Engineer: Which surface of the target does the binder cover? The target is an HPt domain-containing protein from a Marinilabiliales bacterium, and the binder is a nanobody.

Target: MKLINDQSFNESFSYFDKEIVVEIIDIFLNEYEERLSTIKKSIDELDFQNLKFHAHSLKGVVANFSAPKVQDIAKQLENKGTDSINENLHEDFQELDKLVRTMVDEISVLRENYV

Starting binder: EVQLVESGGGLVQPGGSLRLSCAASGRSISDFNMGWYRQAPGKGRELVAGITRLYGFTGYADSVKGRFTISRDNAKNTLYLQMNSLRPEDTAVYYCAFKKSDTVNFSVERADYWGQGTLVTVSS

Analyst: A largely hydrophobic patch, with the target's Tyr15 and Phe16 in a loop and Ile20, Ile24, Ile27 and Asn64 on helices. The binder's CDR2 residues Tyr55 and Phe57 cover the isoleucines, its framework meets Tyr15 and Asp17, and CDR3 spans Phe16 and Asn64. Numbering is sequential along each chain, not an antibody scheme. Every structure and binding effect here is computed, not measured.

Engineer: Is the predicted effect of G59R on affinity positive, negative, or null?

Analyst: Strongly negative. The binder's Gly59, in CDR2, just grazes the target's Tyr15 and Phe16, and with arginine there is no reliable placement of the binder. A long, charged side chain probably finds no room beside those rings.

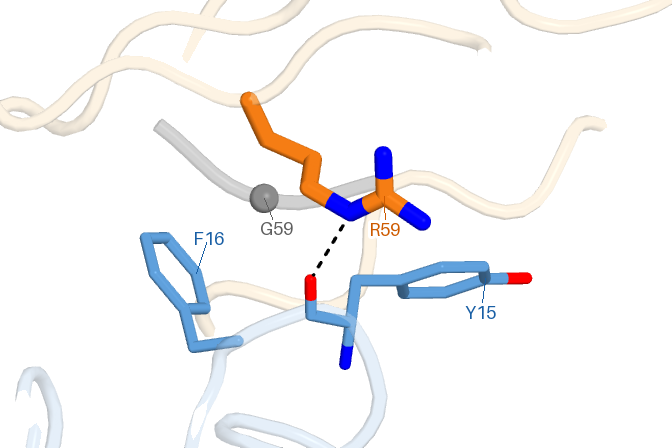
G59R beside target Tyr15 and Phe16, with the old side chain gray, the new one orange and target residues blue. Here and below, any dashes link polar atoms that lie close in one sampled model; the text counts only contacts that most of the models share.

Engineer: Rank T58I/T103I/V104Y against the running best: which is predicted to bind more strongly?

Analyst: The variant, which becomes the running best. The pose shifts. In CDR3, Tyr104 keeps valine's contact with target Phe16 and backbone hydrogen bond to Asn64, trading Ser12 and Phe13 for Ile24. Position 103 loosens from target Ala63, binder Asp102 leaves target Gly60, and position 58 in CDR2 stays peripheral. The larger ring may fill the hydrophobic patch better, but no change can be credited alone.

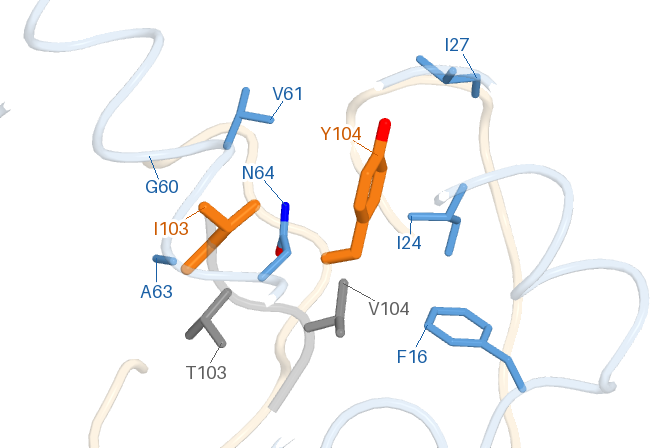
V104Y and T103I near target Phe16, Ile24, Ala63 and Asn64.

Engineer: Is modelled binding worse or better with I103V?

Analyst: Neither; it is about the same. Isoleucine only brushes the target's Val61 and Asn64, and valine brushes Ala63 and Asn64, so little seems at stake in this pose. Ile103 stays.

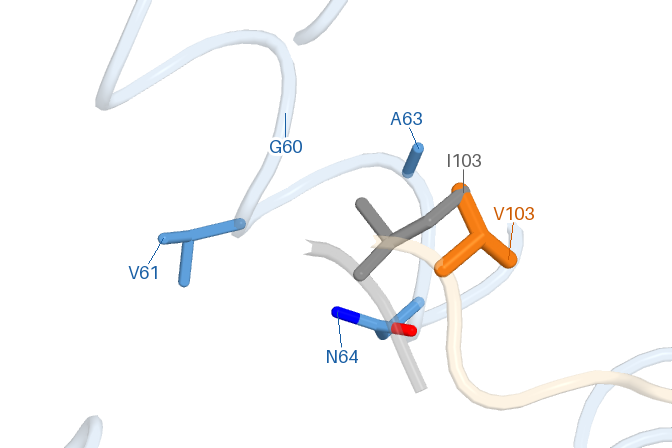
I103V near target Val61, Ala63 and Asn64.

Engineer: What is the predicted effect of I58V/I103E/Y104S?

Analyst: Negative. Ser104 hydrogen-bonds to the target's Asn64 but gives up the ring's packing against Phe16 and Ile24. Glu103 finds no lasting partner, Val58 remains marginal, and binder Phe57 loses target Phe16. Reduced hydrophobic cover is a plausible cause.

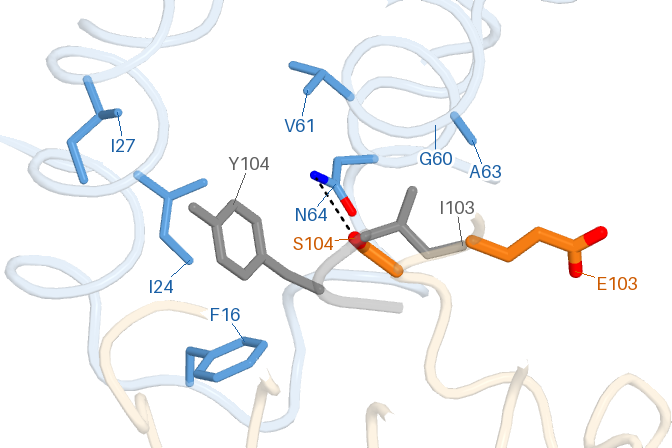
Y104S and I103E near target Phe16, Ile24 and Asn64.

Engineer: Which should bind more strongly, D102T/F106M or the running best?

Analyst: The running best, by a wide predicted margin. In CDR3, Thr102 skims the target around His56 and Gly60, where aspartate had no stable contact. Met106 still lies against target Phe16, and binder Asn105 gains Ser12. These contacts do not explain the drop.

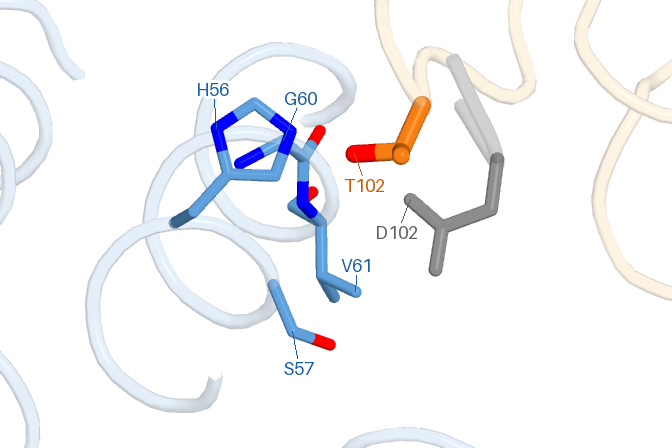
D102T near target His56, Ser57, Gly60 and Val61.

Engineer: Is binding expected to be worse or better with F57Q/D102E/N105S?

Analyst: Much worse, with no dependable pose. The binder's Phe57 had spanned the target's Phe16, Ile20, Glu23, Ile24 and Ile27, whereas Asp102 and Asn105 offered little contact. Polar glutamine on that greasy surface is the likeliest culprit, though it is not isolated.

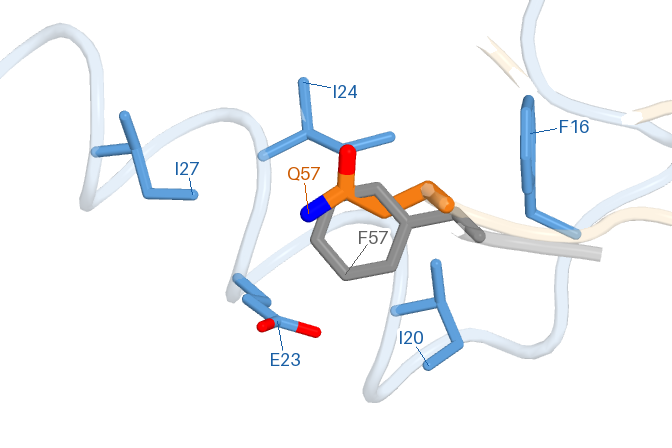
F57Q facing target Phe16, Ile20, Glu23, Ile24 and Ile27.

Engineer: Is Y55V/Y104N positive, negative, or null for predicted affinity?

Analyst: Heavily negative, and the binder's position becomes uncertain. This design removes the Tyr55 ring from target Ile27 and the Tyr104 ring from target Phe16 and Ile24. The smaller replacements probably cannot cover the same area.

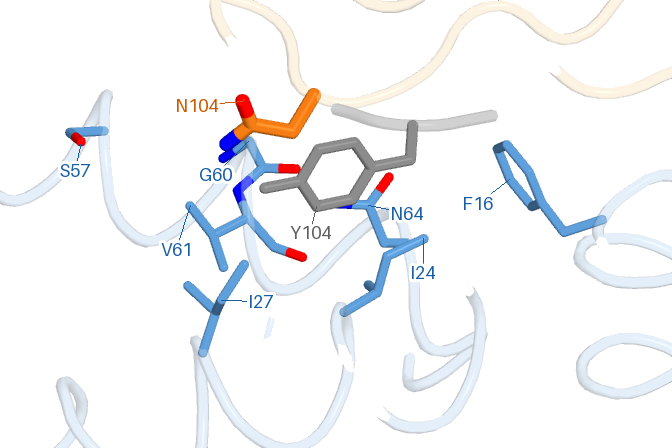
Y104N, with the variant laid onto the earlier pose, near target Phe16, Ile24 and Asn64.

Engineer: How does I103S rank against the running best?

Analyst: They look equivalent in the prediction, so isoleucine stays. Serine exchanges light contact with the target's Val61 and Asn64 for a hydrogen bond to Asn64. At this stage, position 103 appears to accept either polar or nonpolar chemistry.

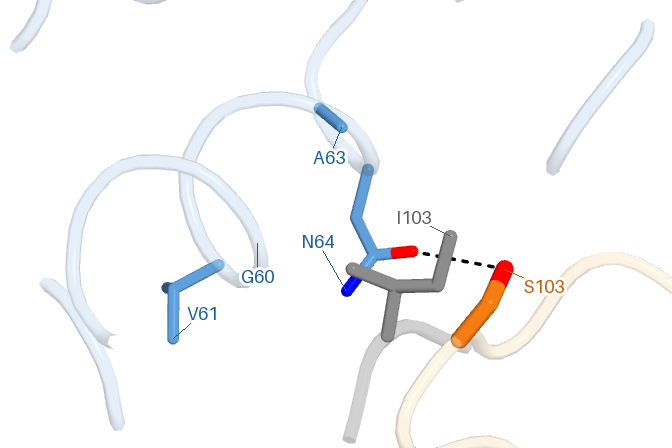
I103S near target Val61 and Asn64.

Engineer: Does F57K/I103N/N105E make modelled binding worse or better?

Analyst: Far worse; no convincing complex emerges. The two CDR3 residues had only glancing contacts, while lysine replaces the Phe57 ring over the target's isoleucines. Burying a charge there would be costly, although the other changes may contribute.

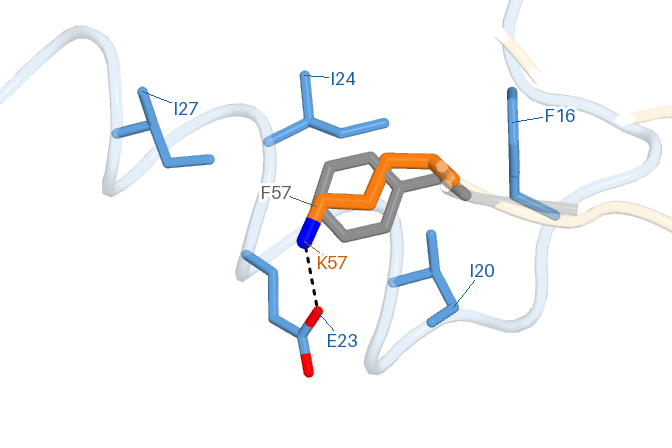
F57K facing target Phe16, Ile20, Glu23, Ile24 and Ile27.

Engineer: What effect is S107G predicted to have?

Analyst: Positive, and it joins the running best. Ser107 in CDR3 had no persistent contact; glycine lightly meets the target's Ser12 and Tyr15, and binder Asn105 now nestles against Ser12 and Phe13. Framework Lys65 swaps its salt bridge with target Asp17 for a hydrogen bond to the Ser14 backbone. Glycine's small size and flexibility may let the loop settle closer.

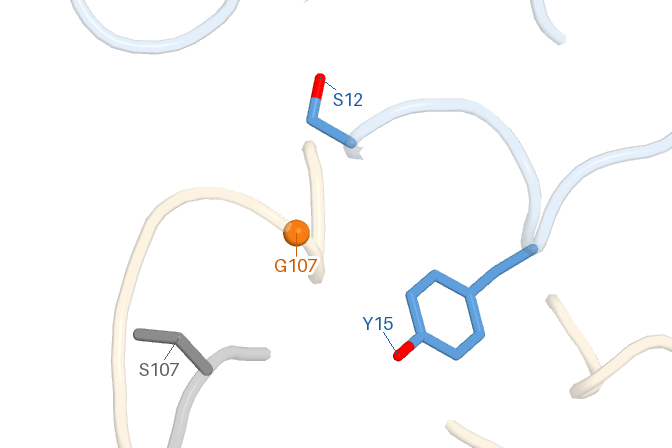
S107G, with the old binder laid onto the new pose, near target Ser12 and Tyr15.

Engineer: Rank I58T/Y104P/N105Y against that running best.

Analyst: The reference is predicted to bind far more strongly, and the variant has no trustworthy pose. Binder Tyr104 and Asn105 both make backbone hydrogen bonds with the target's Asn64, and Asn105 also bonds to Ser12. Proline lacks a backbone NH and restricts the loop, so it could disrupt this network, as could a bulky Tyr105. Position 58 had little contact to lose.

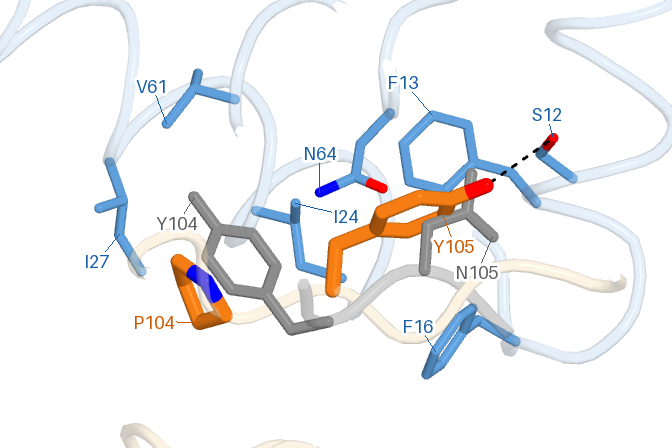
N105Y and Y104P near target Ser12, Phe13, Ile24 and Asn64.

Engineer: Is predicted binding worse or better with I103V/A111M?

Analyst: Much worse. Ile103 now rests against the target's Ala63, and valine moves to Gly60. Position 111 in CDR3 stays clear of the target. Binder Asn105 loses its packing with Ser12 and Phe13, and Lys65 returns to Asp17. Valine was neutral before S107G, so either the reseated loop needs isoleucine or methionine disturbs it indirectly.

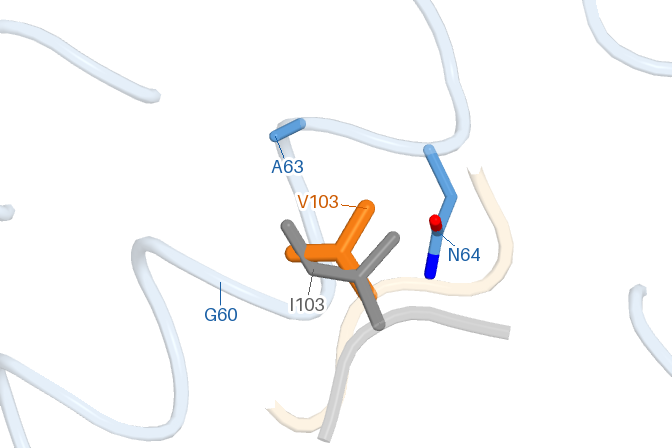
I103V near target Gly60, Ala63 and Asn64.

Engineer: Is the computed effect of Y55R/F57Y positive, negative, or null?

Analyst: Negative. Arg55 still leans on the target's Ile27. Tyr57 gains a hydrogen bond to Glu23 but loses Phe16 and Ile27, and binder Lys65 lets go of Ser14. The new bond apparently does not repay the lost packing, though arginine may share the cost.

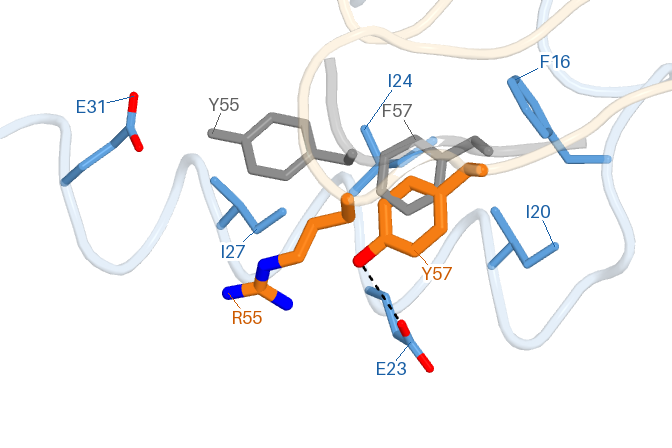
F57Y and Y55R near target Phe16, Glu23 and Ile27.

Engineer: Which ranks higher for predicted binding, G59L/Y104P/V108W or the running best?

Analyst: The running best, by far; the variant cannot be placed with confidence. Leucine adds bulk beside the target's Tyr15 and Phe16, proline removes the ring from Ile24, and tryptophan replaces a compact CDR3 valine against Asn64. Any of these could spoil the fit.

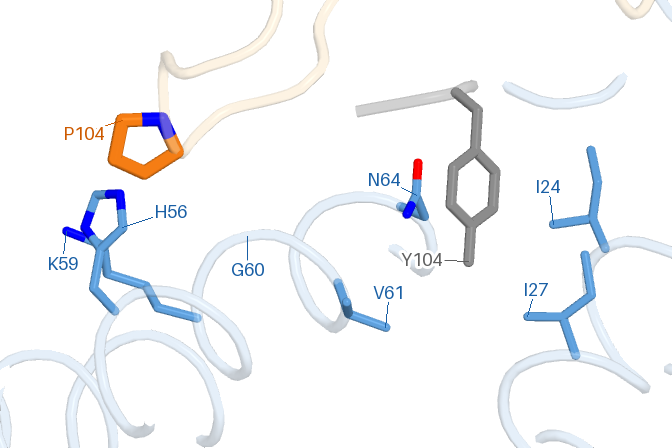
Y104P, with the variant laid onto the earlier pose, near target Ile24, Val61 and Asn64.

Engineer: Should binding be worse or better with Y55F/F57Y/V108G?

Analyst: The prediction is much worse. Phe55 keeps the target's Ile27, while Tyr57 again bonds to Glu23 and loses Ile27. Gly108 gives up Asn64, binder Asn105 loses Phe13 and its bond to Ser12, and Lys65 loses Ser14. Val108 may help brace CDR3, but its role is not separated from the others.

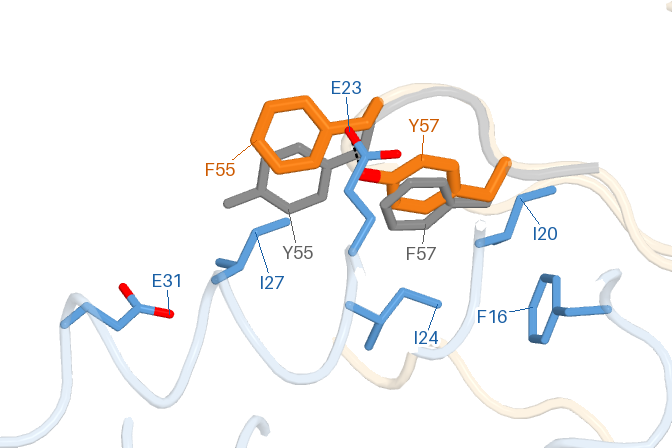
F57Y and Y55F near target Phe16, Glu23 and Ile27.

Engineer: What is the predicted effect of N105Y alone?

Analyst: Sharply negative. Tyrosine keeps the hydrogen bond to the target's Ser12 and the packing with Ser12, Phe13 and Asn64, even adding Phe16. However, the backbone-mediated hydrogen bonds with Asn64 disappear. That suggests asparagine's compact polar fit matters more than extra surface.

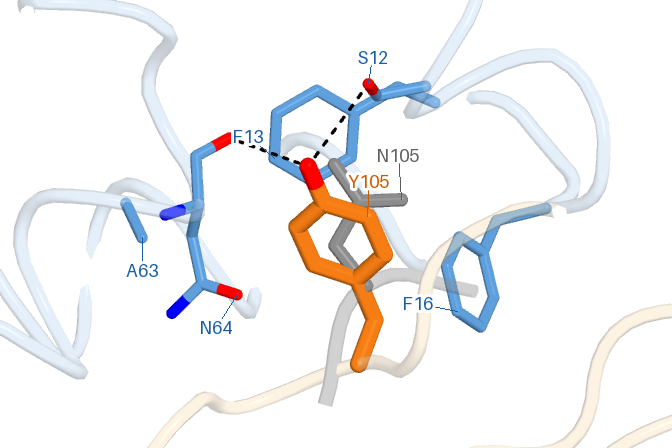
N105Y near target Ser12, Phe13, Phe16 and Asn64.

Engineer: Rank D102N/F106L against the running best.

Analyst: The variant is predicted to be stronger, and both changes carry forward. Leu106 contacts the target's Tyr15 as well as Phe16, whereas phenylalanine reached only Phe16. Position 102 loses its charge and still has no settled contact. Branched leucine may fit those rings better, though Asn102 could help indirectly.

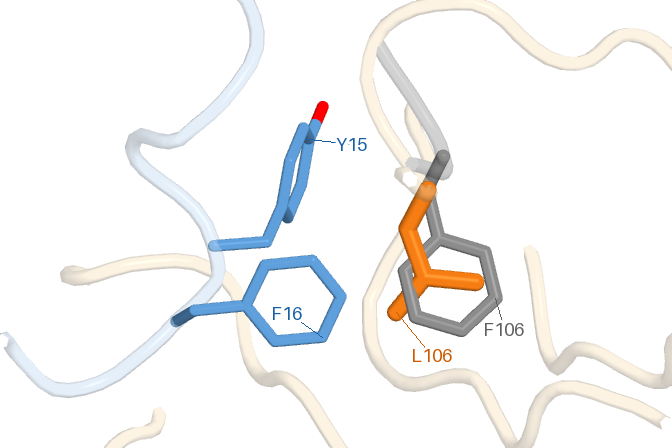
F106L against target Tyr15 and Phe16.

Engineer: Is modelled binding worse or better with I58T/I103V?

Analyst: Far worse. Thr58 skims the target's Phe16 and Ile20 just as isoleucine does. Val103 shifts from Ala63 to Gly60 and Asn64, while binder Asn105 loses its packing with Phe13 and Asn64 and its bond to the Asn64 backbone. Ile103 may hold the loop in register, though Thr58 cannot be excluded as a cause.

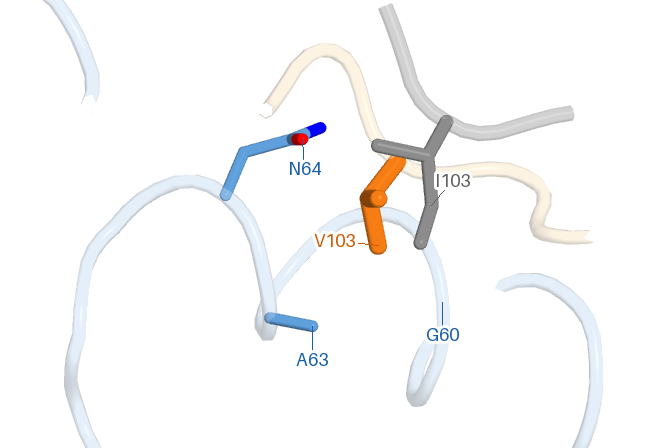
I103V beside target Gly60, Ala63 and Asn64.

Engineer: Is N33T/I103V/N105Y positive, negative, or null in the prediction?

Analyst: Strongly negative. Position 33 in CDR1 stays off the target, and Val103 has only faint contacts. Tyr105 keeps a backbone hydrogen bond to the target's Asn64 but loses Phe13 and the bonds to Ser12 and the Asn64 backbone. Binder Gly107 also loses its backbone pairing with Ser12. N105Y was already harmful alone and could account for much of this.

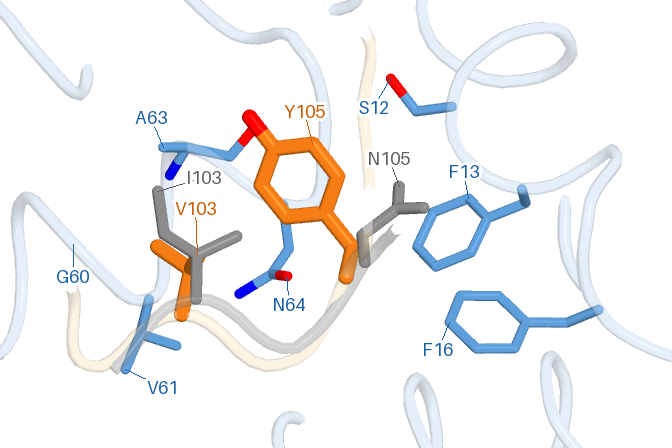
N105Y and I103V near target Ser12, Phe13, Ala63 and Asn64.

Engineer: Which design comes out best overall?

Analyst: The one carrying T58I/D102N/T103I/V104Y/F106L/S107G. It is predicted to bind far better than the start, with a confidently modelled interface.

Final binder: EVQLVESGGGLVQPGGSLRLSCAASGRSISDFNMGWYRQAPGKGRELVAGITRLYGFIGYADSVKGRFTISRDNAKNTLYLQMNSLRPEDTAVYYCAFKKSNIYNLGVERADYWGQGTLVTVSS

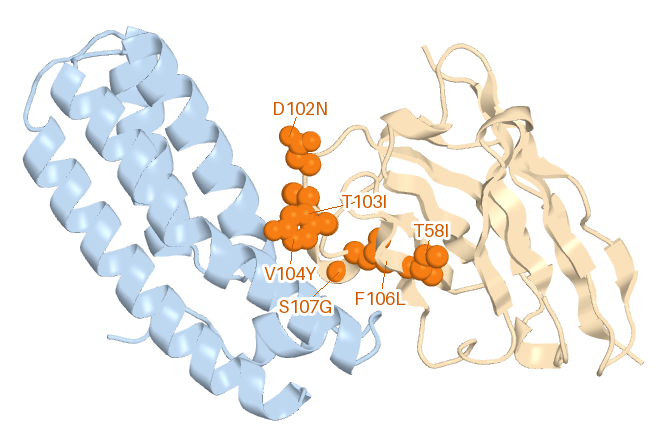
The whole final complex, with the target pale blue, the binder pale orange and side chains that differ from the start as orange spheres.

Engineer: What does this target want from a binder?

Analyst: The predictions favor hydrophobic cover next to a close-fitting hydrogen-bond network. The binder's Phe57, Tyr55 and Tyr104 lay aromatic rings across the target's isoleucines, while Leu106 and framework Leu47 meet the Tyr15 loop. Framework Tyr60 and Lys65 bond to that loop's backbone. In CDR3, the preference is for a compact, polar Asn105 bridging the target's Ser12 and Asn64, with glycine at 107 and, once that glycine is present, probably isoleucine at 103.

The clearest things to avoid, each seen alone, are arginine at binder position 59 and tyrosine at 105. Designs with polar or charged replacements at 57, or small residues or proline at 104, also rank lower, though always alongside other changes. A new hydrogen bond or a larger side chain does not seem to pay when it displaces the existing fit.